The target is a transcriptional repressor from Rubrobacteraceae, or possibly one domain of it: MPQDSKHIVSERLKSAGLRVTPQRRAVLGAFRGGESGHLTADEVFEVARRELPELARATVYNSLAELVRVGLLRTVEGLGAVRYDPNLDPEHHHFRCLNCGRLYDVRPEGMEGLRLPDAGFGVKRTVVLFEGICGRCSERNL

We start from this 86-residue minibinder: MSRRRVRELEREFLRVLRKIWDPDDVEIARRIIERMERADREEARRLAERFLELMYEDLEDELDNEDVREALRLAERLFEAIVEAQ

The two are predicted to dock like this:
């Protein structure tokens, strides 16, 4: 079980054409714990430093940018800071609560028919963010 | 002799490592080596063992690469020399 998680990180790096290195393994590995898949760069740095104390903060920022560029992470705008999401499922999108700031993973219905009119755009990816008040916050306002 | 040998091995190791790792990872390696050089023998041995394990975890699937094999060989020689010098 724990060994599978470390092996999975190395396999993801290789499949993206990246050599496995200490910084890359530490940064991508910060998402292994299953806690939150929506970490800020500072949160990634704090988790990764536990495994690799010699890691510099600037290295984390550069590594996160690289991992987004190669498609191993995606960015999600949260309240106050950009967050990084290792979940690459194309049907996976987000709801952001404007009151508490939580990001929820959601799978919207009806996405299959979503198209742009014939406007000369080459759409490569669709990202949906719902904003509003989450159920927890709505219950408190009742 | 030991110090001069360690410096020569370290320079050669980092030169080869730059062929296979990005500058930031080479800097991490350099910092670990500095910690080994400042530590007593027991701590230097622990750091050396940790770093070798890290290198093998990251590189063992690339052992058909001559530079990877050379980096691992040089690391083993370097770390042994550092520990003996403490």
């Amino acid at each position: 079980m724990p060994q599978d998680s470390k092996h999975i990180v190395s396999e993801r790096l290789k499949s993206a054409g990246l050599r496995v290195t200490p910084q890359r393994r530490a940064v991508l590995g910060a998402f292994r714990g299953g806690e939150s898949g929506h970490l800020t760069a500072d949160e990634v740095f704090e988790v990764a430093r536990r495994e690799l104390p010699e890691l510099a903060r600037a290295t984390v920022y550069n590594s996160l940018a690289e991992l987004v560029r190669v498609g191993l992470l995606r960015t999600v705008e949260g309240l106050g800071a950009v967050r990084y999401d290792p979940n690459l499922d194309p049907e996976h999108h987000h709801f952001r609560c404007l009151n508490c700031g939580r990001l929820y993973d959601v799978r919207p219905e009806g996405m299959e028919g979503l198209r742009l009119p014939d406007a000369g755009f080459g759409v490569k990816r669709t990202v949906v963010l719902f904003e509003g008040i989450c159920g927890r916050c709505s219950e408190r306002n009742l | 002799m030991s110090r001069r040998r360690v410096r020569e091995l370290e320079r050669e190791f980092l030169r080869v490592l730059r062929k296979i790792w990005d500058p930031d990872d080479v800097e991490i390696a350099r910092r670990i080596i500095e910690r080994m050089e400042r530590a007593d023998r027991e701590e230097a041995r622990r750091l050396a063992e940790r770093f070798l394990e890290l290198m093998y975890e990251d590189l063992e699937d690339e052992l058909d690469n001559e530079d990877v094999r050379e980096a691992l060989r040089l690391a083993e020689r370097l770390f042994e020399a550092i520990v003996e010098a403490q």

The site centers on target residues R19 to R25, where a loop runs into a helix, and on a second stretch from E51 to A56. Target K14 and T59 lie at its edges. The binder meets this surface with three helices and their adjoining loops.

We infer each edit's effect from how the predicted complex scores, so structures and outcomes alike are computed rather than measured. Each round is compared with the reference, the best design so far.

## Round 1: R35E and E62W

We make R35E in helix 2 and E62W in the loop after helix 3, and the pair scores far below the reference. Binder R35 forms a salt bridge with target E54, and binder E62 another with target R19. The variant gives up both and has no reliable placement. Facing one acid with another may hurt, but we cannot separate the edits.

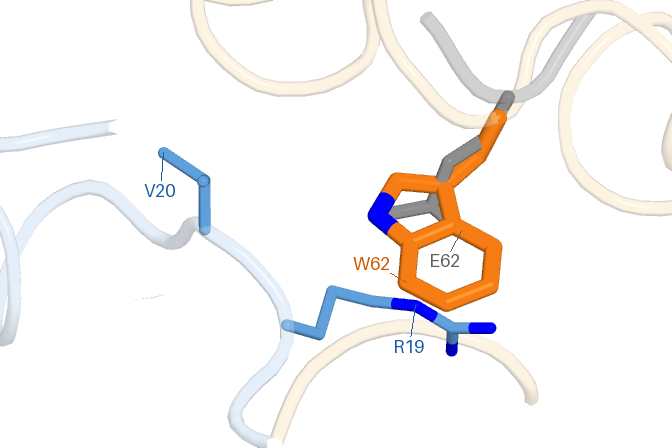
E62W on the reference pose near target R19 and V20, with the old side chain gray, the new one orange and target residues blue. Throughout, dashed lines are the polar contacts of just the one model drawn; the text follows the consensus of the predictions, so the two can differ.

## Round 2: W21P and R35N

With W21P in the first loop and R35N, computed binding drops sharply. The tryptophan rests against target T21 and P22, and proline offers far less surface. Asparagine lacks the charge that pairs with target E54. No convincing complex emerges, and either loss could be responsible.

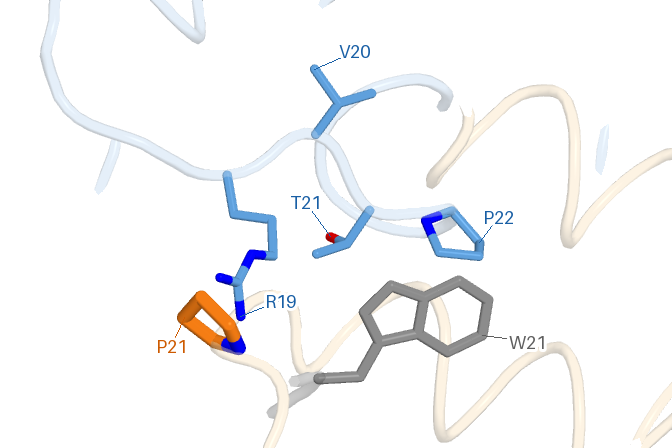
W21P on the reference pose, beside target R19 to P22.

## Round 3: L54M

L54M, in helix 3, is predicted to be beneficial. Both side chains lie against target P22, so the contacts don't explain the gain, though flexible methionine may fit the ring more comfortably. We carry M54 forward.

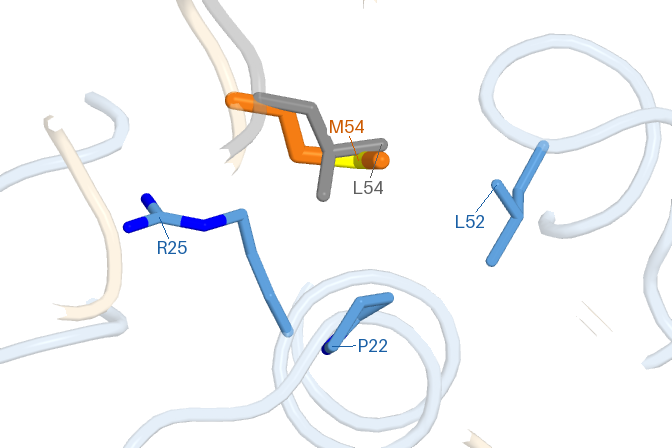
L54M with target P22, R25 and L52.

## Round 4: L59F

L59F, also in helix 3, scores level with the reference. The leucine has no consistent target partner, and phenylalanine only grazes target R19. Elsewhere, binder D24 gains a hydrogen bond to target T59 and binder E60 a salt bridge with target K14, while binder E62 stops packing against target R19. We keep the leucine.

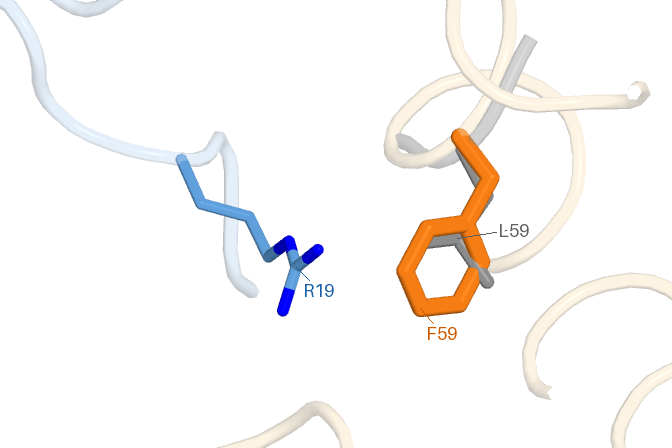
L59F near target R19.

## Round 5: D25S

D25S, in helix 2, is inferior by the score. The aspartate hydrogen-bonds to target T21 and Q23, including the Q23 backbone, and nestles against target P22 as well. Serine holds only T21. Binder W21 picks up contact with target R19, but that apparently cannot replace the carboxylate's network.

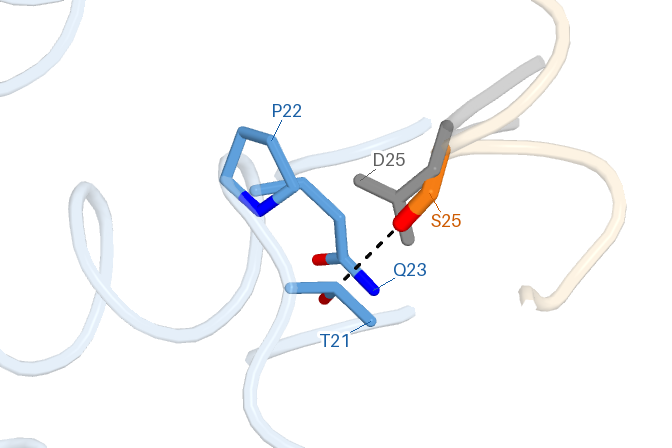
D25S with target T21, P22 and Q23.

## Round 6: D58L

Computed binding goes up with D58L in helix 3. The aspartate touches target V20 and T21 and forms a salt bridge with target R25. Leucine packs against all three and adds target P22, while binder E57 takes over the bridge. This patch seems to prefer a hydrocarbon side chain, with the charge supplied from next door. This becomes the reference.

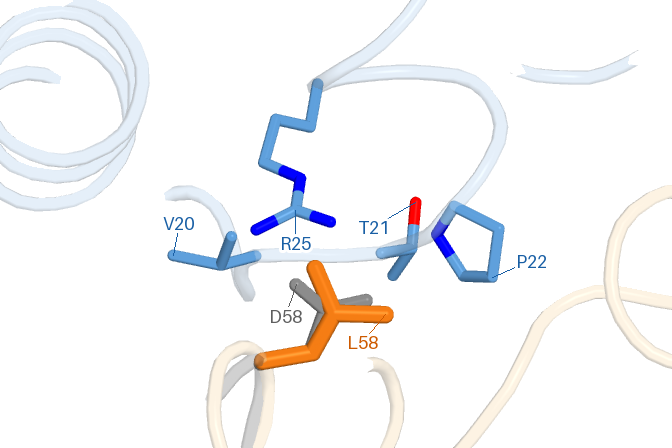
D58L among target V20, T21, P22 and R25.

## Round 7: R35L

R35L alone is predicted to be strongly deleterious. The arginine both lies against target E54 and pairs with its charge. Leucine could offer only the packing, and the binder no longer docks with confidence. All three replacements so far remove the positive charge, which suggests the salt bridge matters.

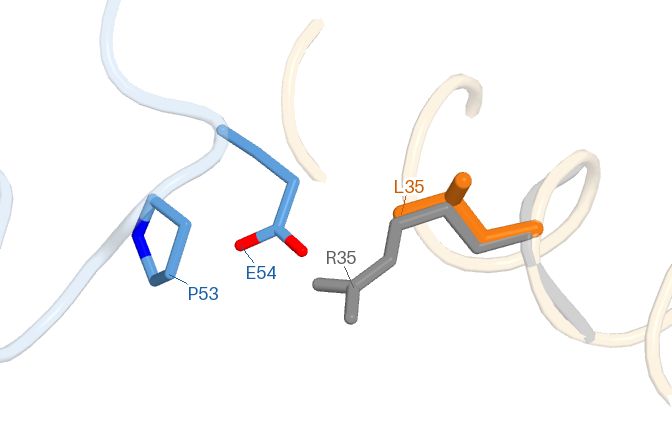
R35L on the reference pose, near target P53 and E54.

## Round 8: W21V and D22L

Two edits in the first loop, W21V and D22L, score far below the reference. Valine shrinks the side chain covering target P22. Leucine removes binder D22's salt bridge with target R24, along with a possible repulsion from target E66. The prediction settles on no trustworthy pose, and this round cannot apportion the blame.

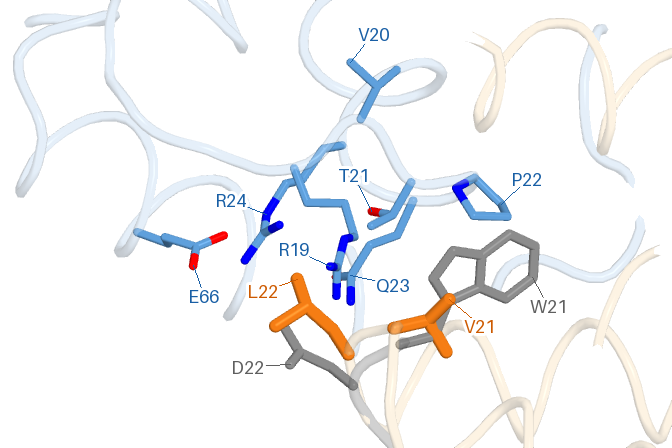
W21V and D22L on the reference pose, with target R19 to R24 and E66.

## Round 9: D61N

D61N, in the loop after helix 3, lowers computed binding. The aspartate forms a salt bridge with target K14, although it also sits near the acidic target E11. Asparagine, similar in size but neutral, merely brushes K14. The attraction appears to be worth more than the repulsion costs.

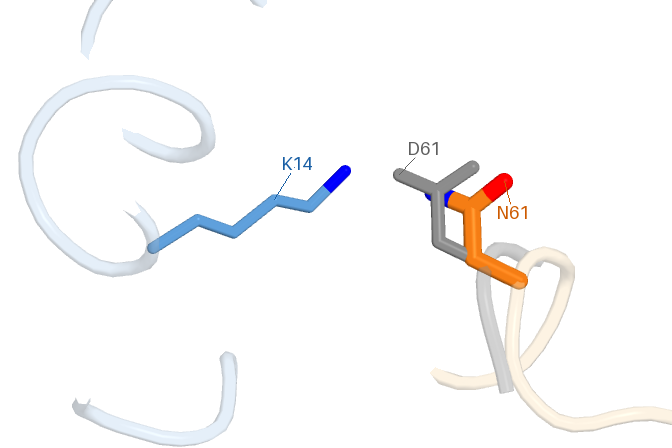
D61N beside target K14.

## Round 10: M54L and L58E

Combining M54L with L58E is far inferior by the score. Binder M54 lightly touches target P22, R25 and L52, binder L58 covers the patch around target V20, and the variant has no dependable pose. Since the starting design accommodates L54, suspicion falls on the glutamate, though it is not tested alone.

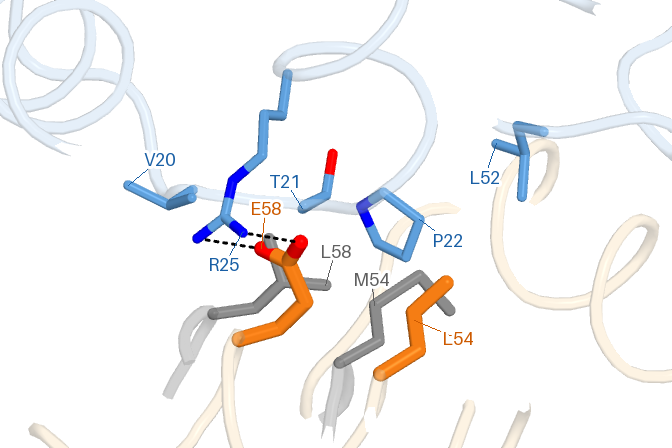
M54L and L58E with target V20, T21, P22, R25 and L52.

## Round 11: L58V

L58V is predicted to be neutral. Valine reaches the same target residues, V20, T21, P22 and R25, so a smaller nonpolar side chain seems sufficient. Packing is lost between binder I28 and target Q23, and between binder E62 and target R19, at no evident cost. L58 stays.

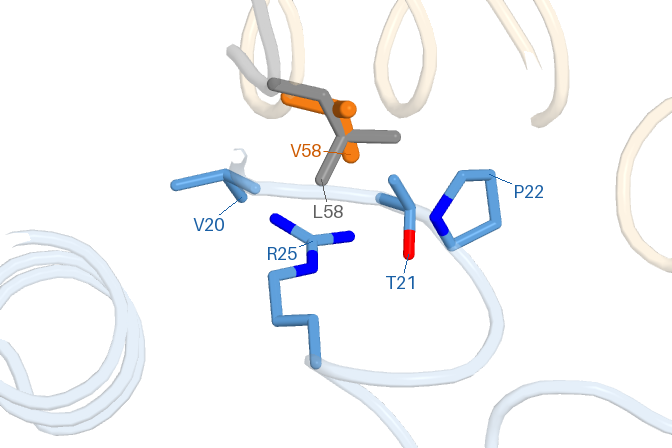
L58V against target V20, T21, P22 and R25.

## Round 12: W21V

Now we make W21V by itself, and computed binding falls steeply. With the tryptophan's contact on target P22 given up, the binder finds no secure position. Proline rings stack well on aromatic faces, which valine lacks. This edit would be enough to account for round 8, leaving the effect of D22L unknown.

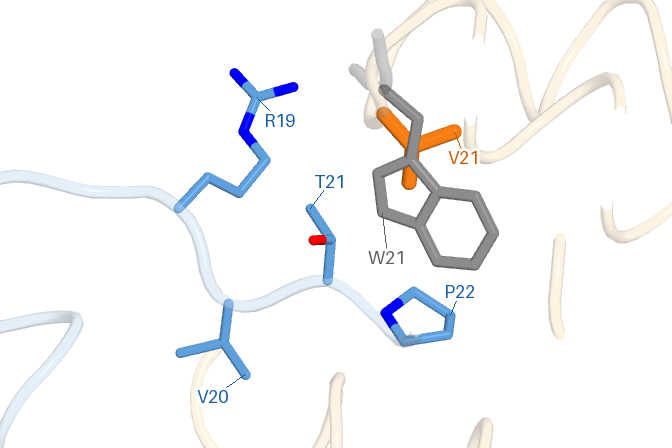
W21V with target R19 to P22.

## Round 13: R50K

R50K, in helix 3, leaves the score essentially unchanged. Although binder R50 pairs with target E54 in the starting design, in the reference it only skims target E51. Lysine does the same and keeps the charge. The arginine stays.

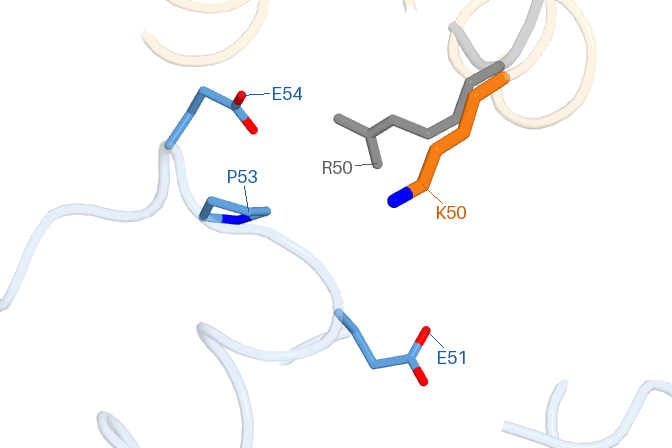
R50K near target E51, P53 and E54.

## Round 14: I28T

I28T, in helix 2, scores far below the reference. The isoleucine packs against target Q23, L52 and E54, spanning both stretches of the site. Threonine is smaller and more polar, and the modelled arrangement becomes uncertain. Nonpolar bulk is probably needed here.

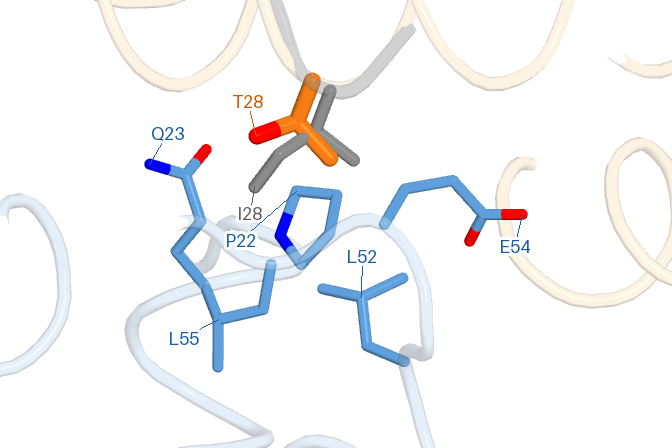
I28T amid target P22, Q23, L52, E54 and L55.

## Round 15: L58K

The prediction for L58K is strongly deleterious. Lysine replaces the leucine covering target V20, T21, P22 and R25, and no credible complex results. It may be repelled by R25, but aspartate also scores below leucine, so the broader inference is that this patch disfavors charge of either sign.

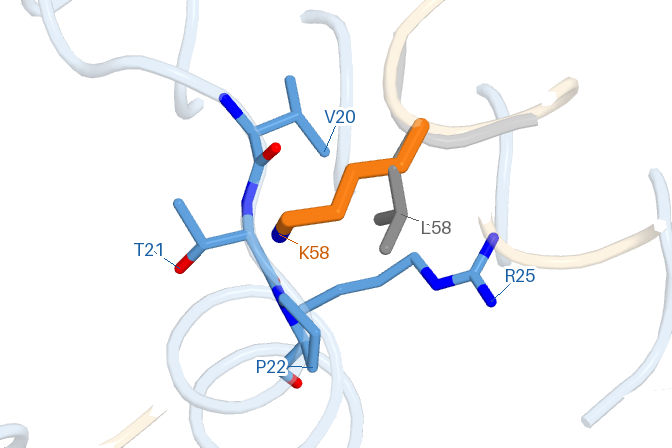
L58K on the reference pose, with target V20, T21, P22 and R25.

## Round 16: R31F

Computed binding goes down with R31F in helix 2. The arginine lies along target E54 and donates a hydrogen bond to its backbone. Phenylalanine keeps the packing but has no donor, a plausible reason for the decline. Binder I28 also loses touch with target Q23.

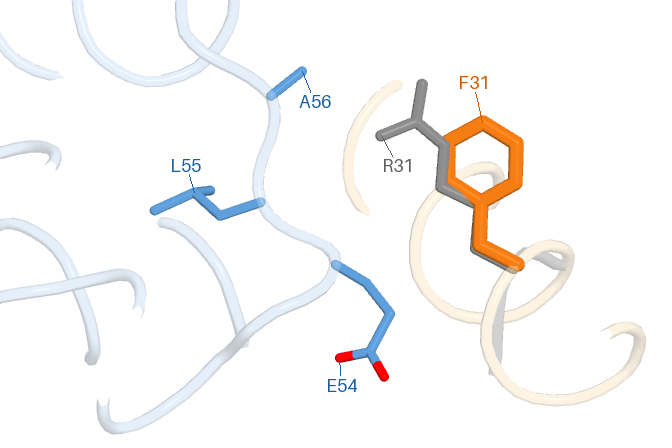
R31F beside target E54, L55 and A56.

## Round 17: W21M

W21M is far inferior to the reference by the score. Methionine is long and hydrophobic, yet without the tryptophan on target P22 the placement is again unreliable. Taken with valine, this suggests that hydrophobicity is not enough and the broad, flat ring is what counts.

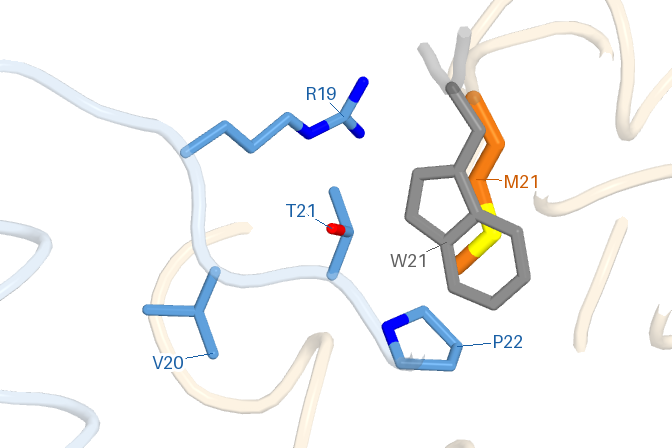
W21M with target R19 to P22.

## Round 18: D22P and L59F

Together, D22P and L59F score above the reference. Binder D22 gives up its salt bridge with target R24 and its closeness to the like-charged target E66, and the proline just grazes target T21 and R24. Binder F59 makes no lasting target contact. Proline may stiffen the loop or relieve repulsion, and L59F was neutral on an earlier reference, but nothing isolates D22P. We carry both forward.

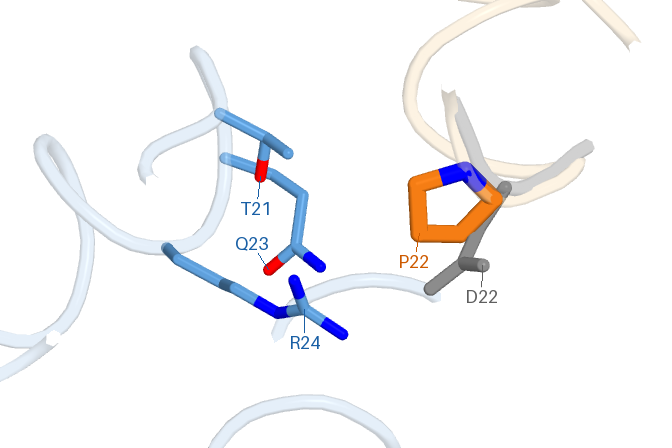
D22P near target T21, Q23 and R24.

## Round 19: D61E

D61E makes no appreciable difference to computed binding. Glutamate keeps both the salt bridge with target K14 and the proximity to target E11. Set beside D61N, this suggests that charge matters more than length. We retain D61.

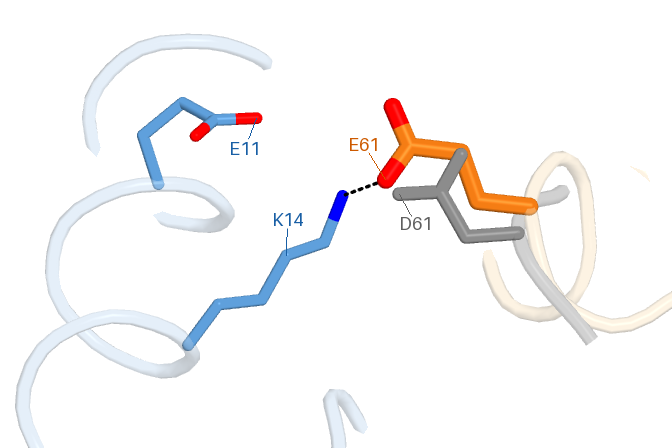
D61E with target E11 and K14.

## The design and its target

The best design is the one from round 18, carrying D22P, L54M, D58L and L59F. It scores far above the start, and its interface is predicted with confidence.

Its sequence is: MSRRRVRELEREFLRVLRKIWPPDDVEIARRIIERMERADREEARRLAERFLEMMYELFEDELDNEDVREALRLAERLFEAIVEAQ

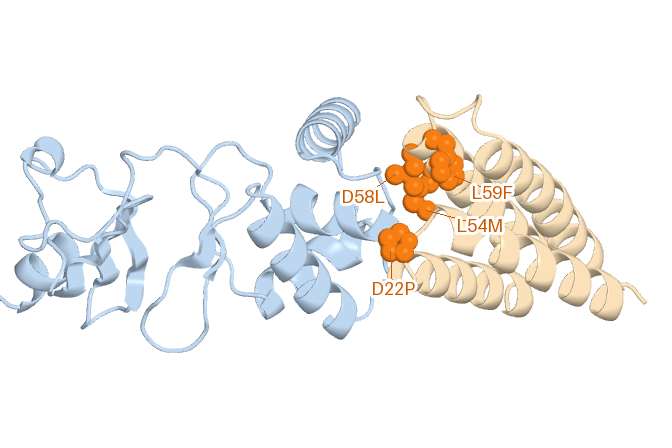
The whole final complex, with the target pale blue, the binder pale orange and side chains that differ from the start as orange spheres.

What does this target want? The predictions favor a nonpolar center around target P22. On the binder, that means tryptophan at 21, isoleucine at 28, methionine over leucine at 54, and leucine or valine at 58. Within that center, they favor binder D25 for its hydrogen bonds to target T21 and Q23.

Around the edge, they favor matched polar partners: binder R35 and R31 for the side chain and backbone of target E54, and either acid at binder 61 for target K14. Binder E57 and E62 pair with target R25 and R19, though neither is edited alone. Binder 50 accepts arginine or lysine, and proline at 22 is favored in combination with phenylalanine at 59.

The predictions argue against replacing binder W21, making 28 smaller and polar, placing a charge at 58, or stripping the charged groups from 25, 31, 35 and 61.